Designing a minibinder against a SnoaL-like domain-containing protein

The target is a SnoaL-like domain-containing protein from an unclassified Novosphingobium.

Target sequence: MPAAALAADPVSPPPAAAPAGSQAAMLTSPDPQLASNKKLVFDFWRVVIEAQNLDRAGDFLAEDYLQHNPNVPTGRAGFVRFFTPYAHASAPVAEIRGGLISITAERDIVVLAFARQMPGKTPQDKPFTTTAFDMFRVKDGRIVEHWDGDVPR

Starting binder sequence: NKIIEILEKKLKELRDTEEFREPFIMVGEIPVPLGSDDWSEEALELFNKLYWEYKELQDELEKYKKEAAKQ

In silico complex, binder last:
Amino acid sequence: MPAAALAADPVSPPPAAAPAGSQAAMLTSPDPQLASNKKLVFDFWRVVIEAQNLDRAGDFLAEDYLQHNPNVPTGRAGFVRFFTPYAHASAPVAEIRGGLISITAERDIVVLAFARQMPGKTPQDKPFTTTAFDMFRVKDGRIVEHWDGDVPR
Amino acid sequence: NKIIEILEKKLKELRDTEEFREPFIMVGEIPVPLGSDDWSEEALELFNKLYWEYKELQDELEKYKKEAAKQ
Repeated sequence: MPAAALAADPVSPPPAAAPAGSQAAMLTSPDPQLASNKKLVFDFWRVVIEAQNLDRAGDFLAEDYLQHNPNVPTGRAGFVRFFTPYAHASAPVAEIRGGLISITAERDIVVLAFARQMPGKTPQDKPFTTTAFDMFRVKDGRIVEHWDGDVPR
Repeated sequence: NKIIEILEKKLKELRDTEEFREPFIMVGEIPVPLGSDDWSEEALELFNKLYWEYKELQDELEKYKKEAAKQ
């Protein structure tokens, strides 16, 4: 069977992530509603996720928003309770700090794509680059749904 | 349990340092990389060291919690 002959040996270290484009440019759209949707999700990410200002979650998340990450509770109250024990609130900065590649919006969906540096698979392995995606549904100026690629713990 | 208390204190001390908070946020008990596409080799090495330092303490804590639950 040629599949065994096609199995790759460990490749060279993965390439560094491509430089991110301007975040201001990522936020534009010729459709004003899509630009508004992008801005809502962008501000949610920098204020609540990165700066962990959980007291501002209500500015972004609908009370009954649906969470599809199997490790995070559904609902705004559940989200806040989940993050609270370990959160360190800080002053939000104007941009997303964590490797943002793109912001894509169509109809009621917004997707953030990130380059992520990940720790090595063991303490002896070098860190590596991967990609992460976070998808949101927006309705009436609020996030009503979230998905990512996480699996049950 | 005294060992569990010591390990929990060490984990908190580590995650509260500025060096740890720069590249990570906590999602529940899990340190999740914020990451950046422009980290120097030195920053990547420190990131990796901090992650594994934290992870090894967590694994040790879980071990002692498991043993305590058997009592």

All structures and effects on binding described here are computed, and none comes from a laboratory measurement.

Trial 1. E18K/I30Y/D37T alters the binder's helix 2, strand 2 and a loop. E18 has no lasting target contact, I30 rests against target R153, and D37 grazes target A115 and Q117. By the model's reckoning, the variant binds more strongly than the start, and it becomes the working design. K18 stays free, Y30 keeps R153 and T37 settles against A115, though binder S36 loses its backbone hydrogen bond to Q117. An uncharged threonine may suit the alanine better, but no replacement can be credited individually.

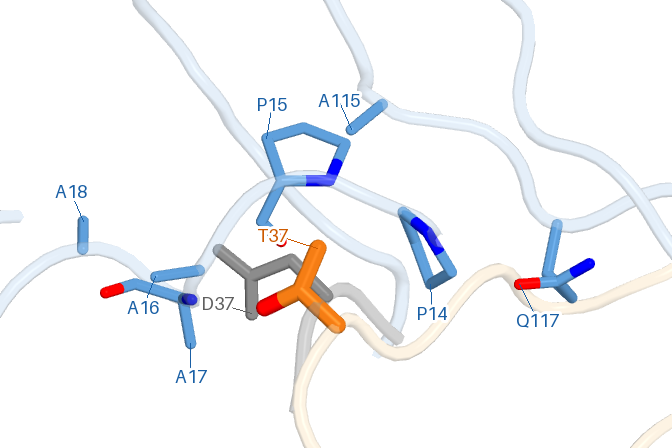
D37T near target A115 and Q117, with the old side chain gray, the new one orange and target residues blue. The close-ups each come from a single predicted structure, whose polar contacts are dashed; only those that persist from model to model count as bonds in the text.

Trial 2. R15Y/R21N/T37V removes arginines from helices 1 and 2: R15 lies against target Y86, and R21 hydrogen-bonds to target H88 and its backbone. T37 touches target A115. With these replacements, recognition is predicted to deteriorate sharply. Y15 reaches Y86 and H88 and V37 keeps A115, but N21 misses the H88 backbone, while binder I25 and E29 lose target I49 and Y86, respectively. The arginines' reach or charge may matter.

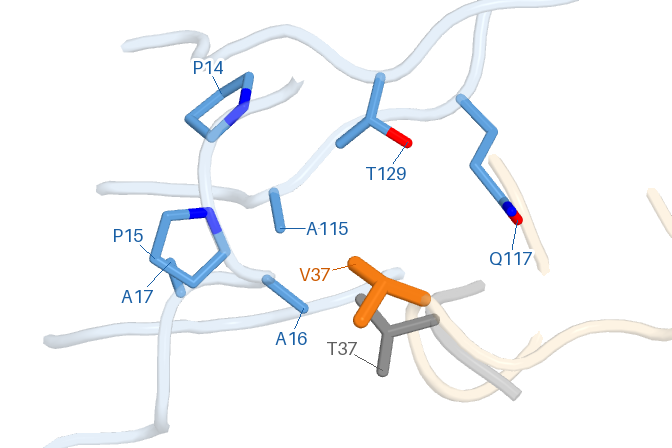
T37V near target A115, Q117 and T129.

Trial 3. M26P replaces a strand 1 methionine that leans on target Y86 and makes a backbone hydrogen bond to target Q52. Computed affinity falls steeply. The binder moves, P26 only brushes Y86, and the Q52 bond disappears. Proline, rigid and lacking an amide hydrogen, probably fits this strand poorly.

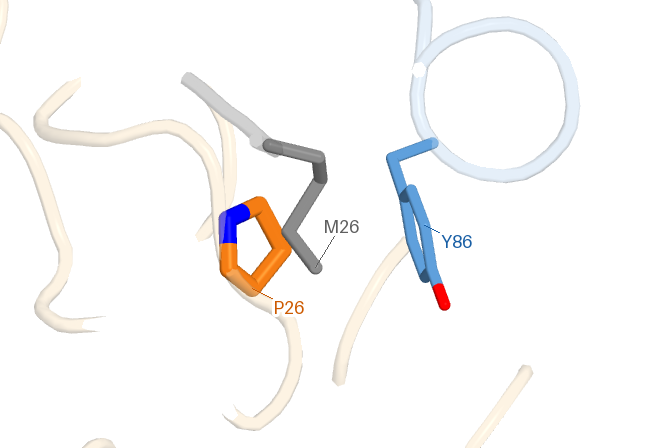
M26P beside target Y86.

Trial 4. T37L enlarges the loop residue touching target A115. The variant is predicted to leave the binder about as able to bind, so threonine stays. Leucine reaches target P19 as well as A115, but the added nonpolar contact apparently buys little.

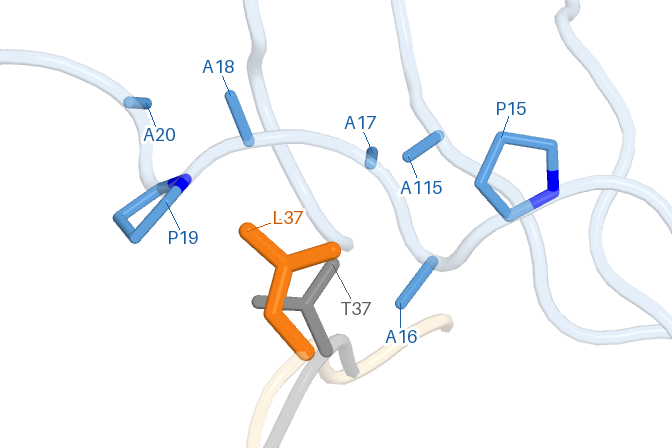
T37L near target P19 and A115.

Trial 5. E29D shortens a loop residue lying against target Y86. The model rates this variant level with the working design, and it is not kept. D29 retains Y86 and adds a salt bridge to target R153, whose benefit may be offset by the cost of shedding water.

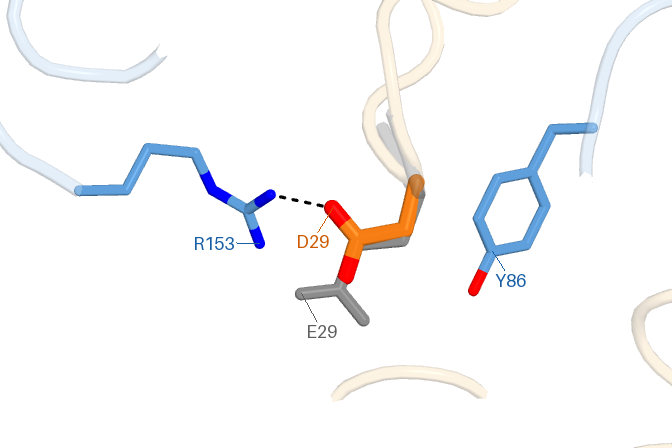
E29D with target Y86 and R153.

Trial 6. E29Q/P33L/G35R changes loop residues: E29 touches target Y86, P33 touches target M118, and G35 skims the target around G98 and R116. Recognition is expected to deteriorate. Q29 keeps Y86, L33 moves to target Q117, and R35 meets target W45 and F114, pairing with D134 but approaching the like-charged R116. Binder F47 loses Q117 and M118. Repulsion or a reshaped loop could be responsible.

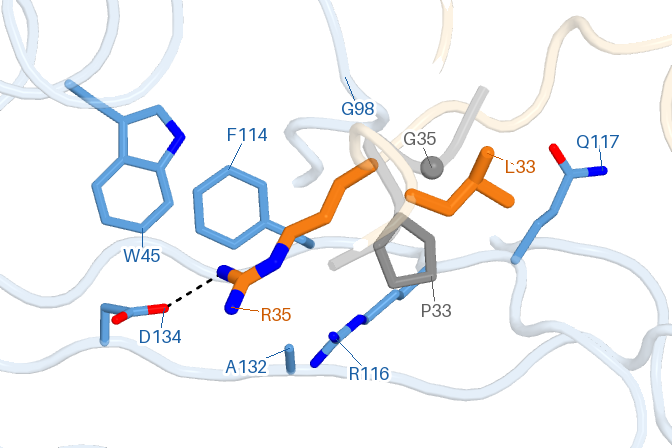
G35R and P33L near target W45, F114, R116, Q117 and D134.

Trial 7. R21Q/I25Y/Y30I replaces the residues that contact target H88, I49 and R153, respectively. Predicted affinity drops far below that of the working design. Q21 holds H88 but not its backbone, Y25 still meets I49, I30 has no lasting partner, and binder M26 loses its bond to target Q52. Shortening R21 again accompanies a large loss, though crowding by Y25 is also plausible.

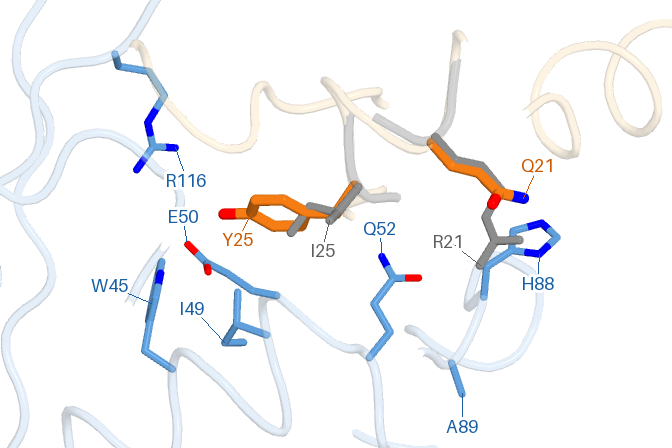
I25Y and R21Q near target I49, Q52 and H88.

Trial 8. E22D/V27A/W52D touches separate patches. E22 forms a salt bridge with target R97, and V27, in strand 1, sits against target F82 and F83. W52, in helix 3, covers target K121 to P123 and hydrogen-bonds to the backbone of G120 and T122. The variant is predicted to be far less able to bind. It cannot be placed reliably, so its contacts are unknown. Losing the tryptophan's broad surface is one plausible cause.

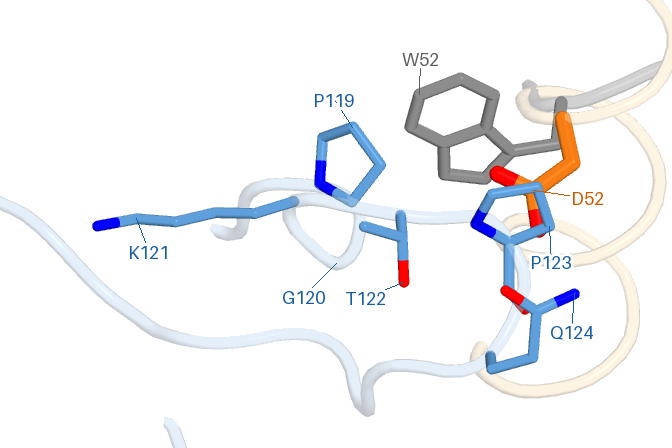
W52D laid onto the earlier design's pose, beside target P119 to Q124.

Trial 9. M26Y puts a ring in place of the methionine that contacts target Y86 and Q52. The model makes this a much weaker binder. Y26 still touches Y86, but the Q52 bond goes, binder E29 leaves Y86, and binder F47 leaves target Q117 and P127. Taken with the proline result, this suggests the site needs methionine's long, flexible shape.

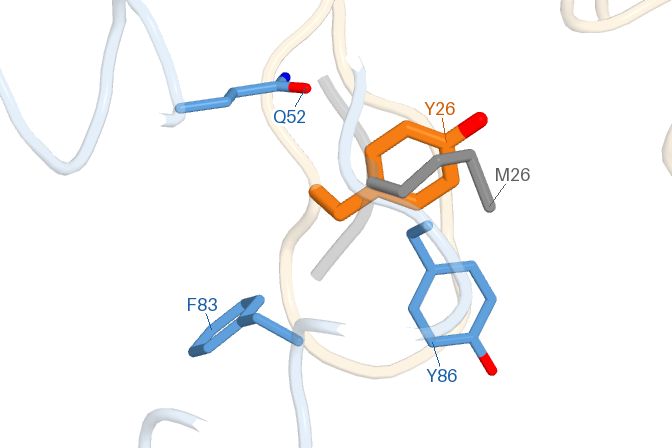
M26Y with target Q52, F83 and Y86.

Trial 10. R15P/E29R/N48A replaces R15 and E29, both against target Y86, and helix 3 residue N48, which touches target P127 and hydrogen-bonds to the backbone of G120 and D125. Recognition is predicted to suffer badly, and no dependable complex emerges. Proline may disturb helix 1, arginine reverses a charge, and alanine cannot make asparagine's side-chain bonds; any could contribute.

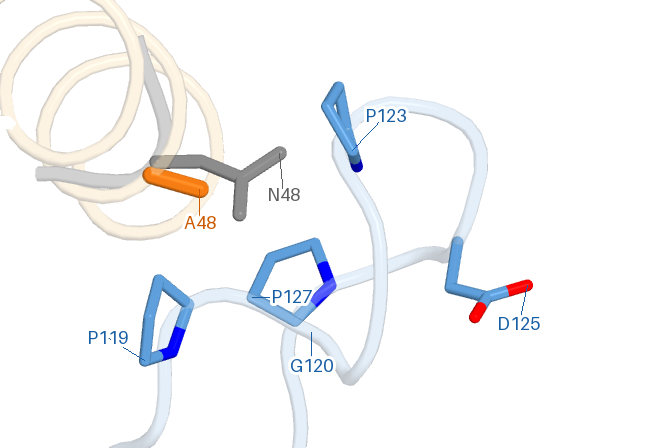
N48A near target G120, D125 and P127.

Trial 11. D16Y replaces a helix 1 aspartate that hydrogen-bonds to target H88. Computed affinity stays about level, and aspartate is retained. Tyrosine lies against the histidine instead, so ring contact seems a fair exchange for the hydrogen bond.

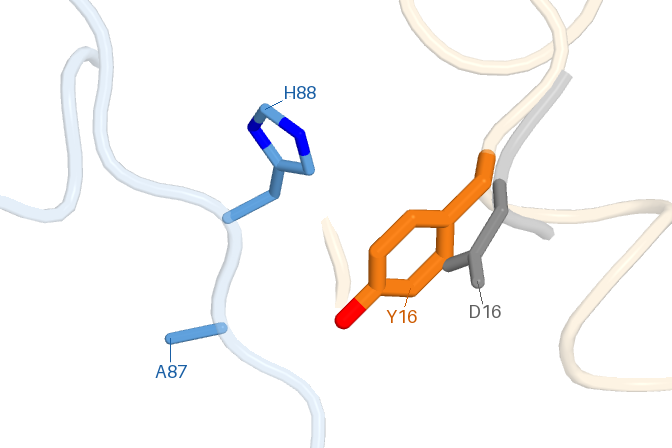
D16Y beside target A87 and H88.

Trial 12. Y51I replaces the helix 3 tyrosine resting on target P119. The binder is predicted to be much less able to bind. Isoleucine still touches P119, but the binder repositions, and its I25 and M26 lose their links to target I49 and Q52. A flat aromatic face probably seats the proline better than a branched side chain does.

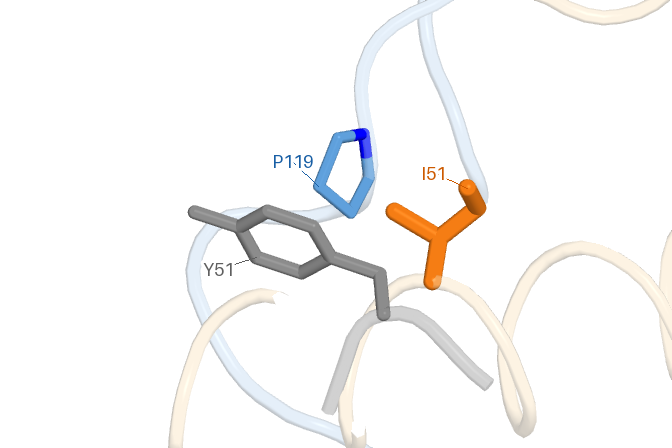
Y51I beside target P119.

Trial 13. R15K/E29D/T37G shortens R15 and E29, both on target Y86, and T37, on target A115. By the model's estimate, this is a far weaker binder. It sits differently: K15 scarcely reaches Y86, D29 loses it, and G37 skims target R97 to G99. Since E29D alone changed little, suspicion falls on the other replacements or on the combination.

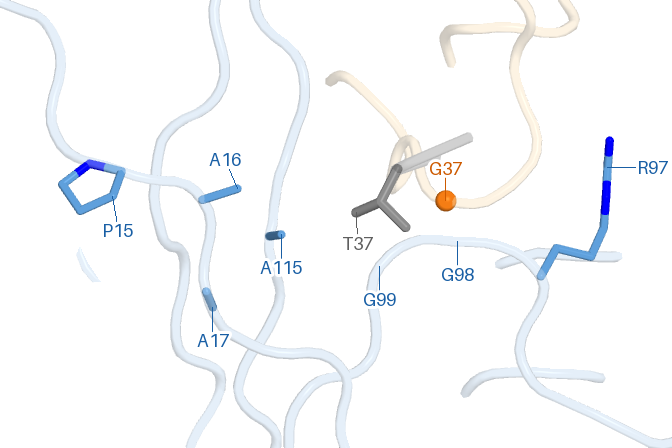
T37G near target R97, G98, G99 and A115.

Trial 14. E56Q neutralizes a helix 3 glutamate that just grazes target P123. Recognition is expected to continue essentially unaltered, and the replacement is not adopted. Q56 makes no persistent contact, suggesting this position lies outside the useful interface.

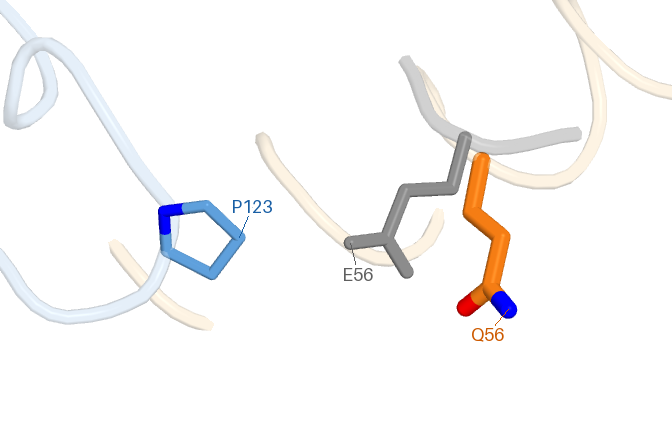
E56Q near target P123.

Trial 15. E22R/L34V/Y51L alters the salt-bridge partner of target R97, a loop leucine touching target E50, and the tyrosine on target P119. Predicted affinity falls sharply, with no trustworthy arrangement of the complex. R22 could repel R97, and position 51 again loses its ring, but the effects cannot be separated.

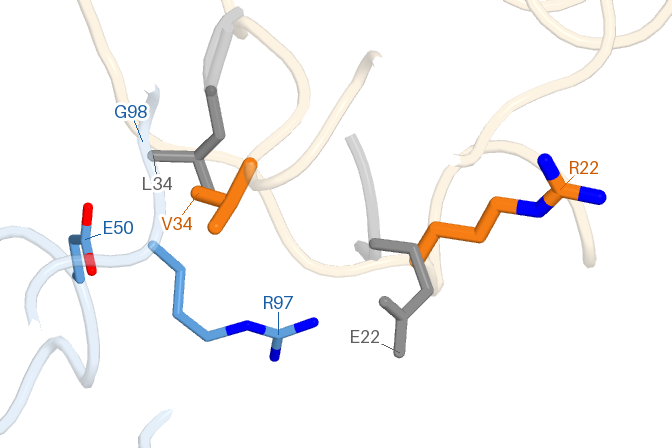
L34V and E22R near target E50, R97 and G98.

Trial 16. Y30W enlarges the strand 2 ring lying against target R153. The model leaves the binder about as able to bind, and tyrosine stays. Tryptophan keeps R153 and also reaches target F82, so there seems to be room here but little reward for filling it.

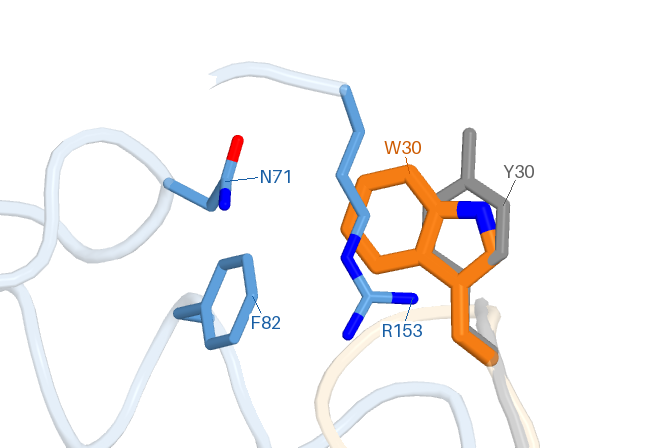
Y30W with target N71, F82 and R153.

Trial 17. T37G on its own removes the side chain touching target A115. The variant is computed to be about as good a binder as the working design, and is set aside. Glycine merely brushes target A16 and Q117, so this side chain appears dispensable. That points to R15K, or the combination, in trial 13.

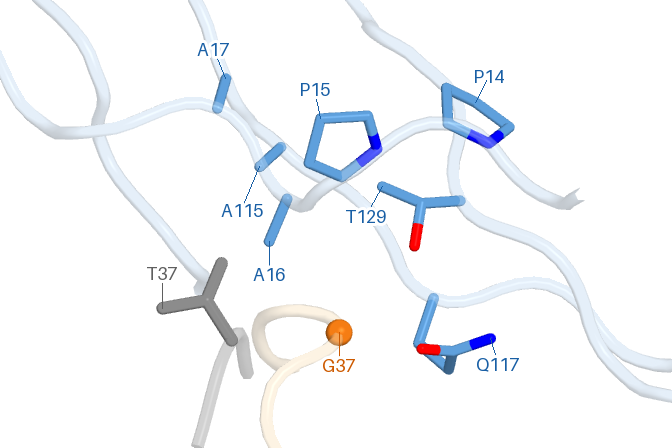
T37G near target A16, A115 and Q117.

Trial 18. R15M/D16G/W52Y replaces the residues contacting target Y86, H88 and the G120 to P123 loop, respectively. Recognition is predicted to deteriorate. M15 keeps Y86, G16 hardly meets H88, and Y52 hydrogen-bonds to the target backbone from G120 to T122. The largely preserved contacts do not readily explain the loss; the missing R15 charge or a glycine-loosened helix might.

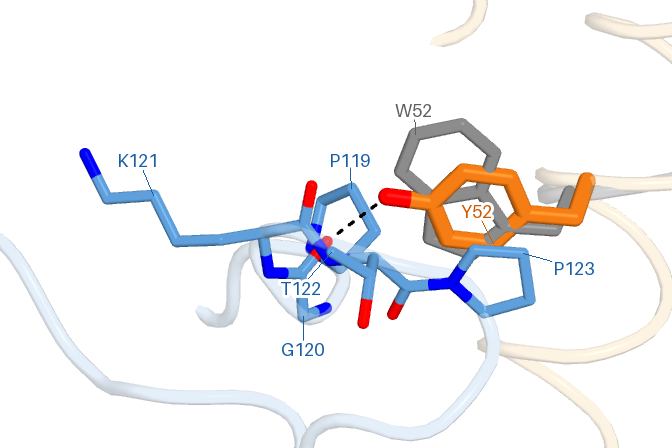
W52Y beside target P119 to P123.

Trial 19. V27E puts a charge in place of the strand 1 valine against target F82 and F83. Predicted affinity rises, and this becomes the working design. E27 keeps both phenylalanines and forms a salt bridge with target R153, despite nearby target D150. Binder E29 gains a hydrogen bond to target Y86, while binder Y30 loses R153 and M26 loses its bond to target Q52, which is evidently not essential. Glutamate probably succeeds by laying its methylenes against the rings while its carboxylate reaches the arginine.

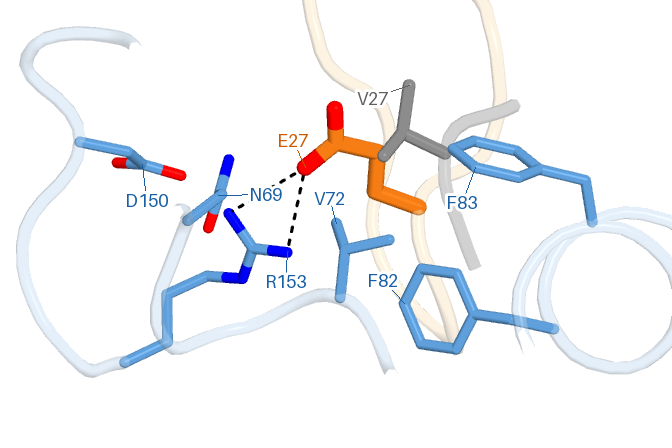
V27E with target F82, F83, D150 and R153.

The best design overall carries E18K/V27E/I30Y/D37T and is predicted to bind far better than the start, with a confidently modelled interface.

Final binder sequence: NKIIEILEKKLKELRDTKEFREPFIMEGEYPVPLGSTDWSEEALELFNKLYWEYKELQDELEKYKKEAAKQ

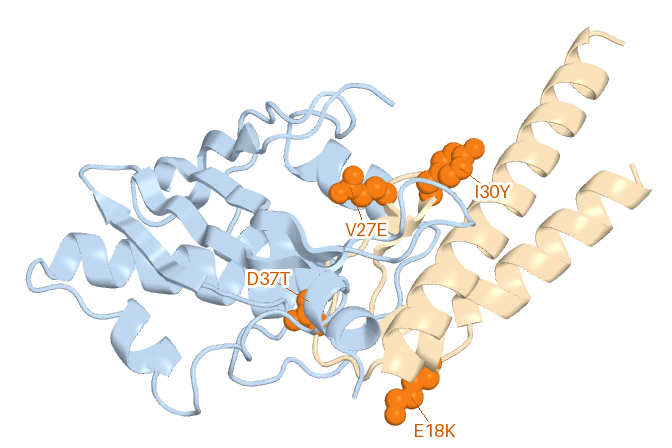
The final complex, with the target pale blue, the binder pale orange and side chains that differ from the start as orange spheres.

The predictions favor a binder that holds two regions of this target. Along target Q117 to P127, they favor nonpolar contact from binder P33, W39, L44 and F47, an aromatic ring at 51 against P119, and N48 and W52 hydrogen-bonding to the target backbone. Around target F82, F83, Y86 and H88, they favor flexible methionine at binder position 26 and glutamate at 27, reaching target R153. Binder R15 and R21 are best kept, although neither was replaced alone.

Binder positions 16, 29, 30, 37 and 56 tolerate the single replacements tried, without predicted gain. The clearest things to avoid are proline or tyrosine at 26 and isoleucine at 51. Less certainly, the predictions also discourage arginine at 22 or 35, near the target's own arginines, and stripping down the side chains at 48 and 52.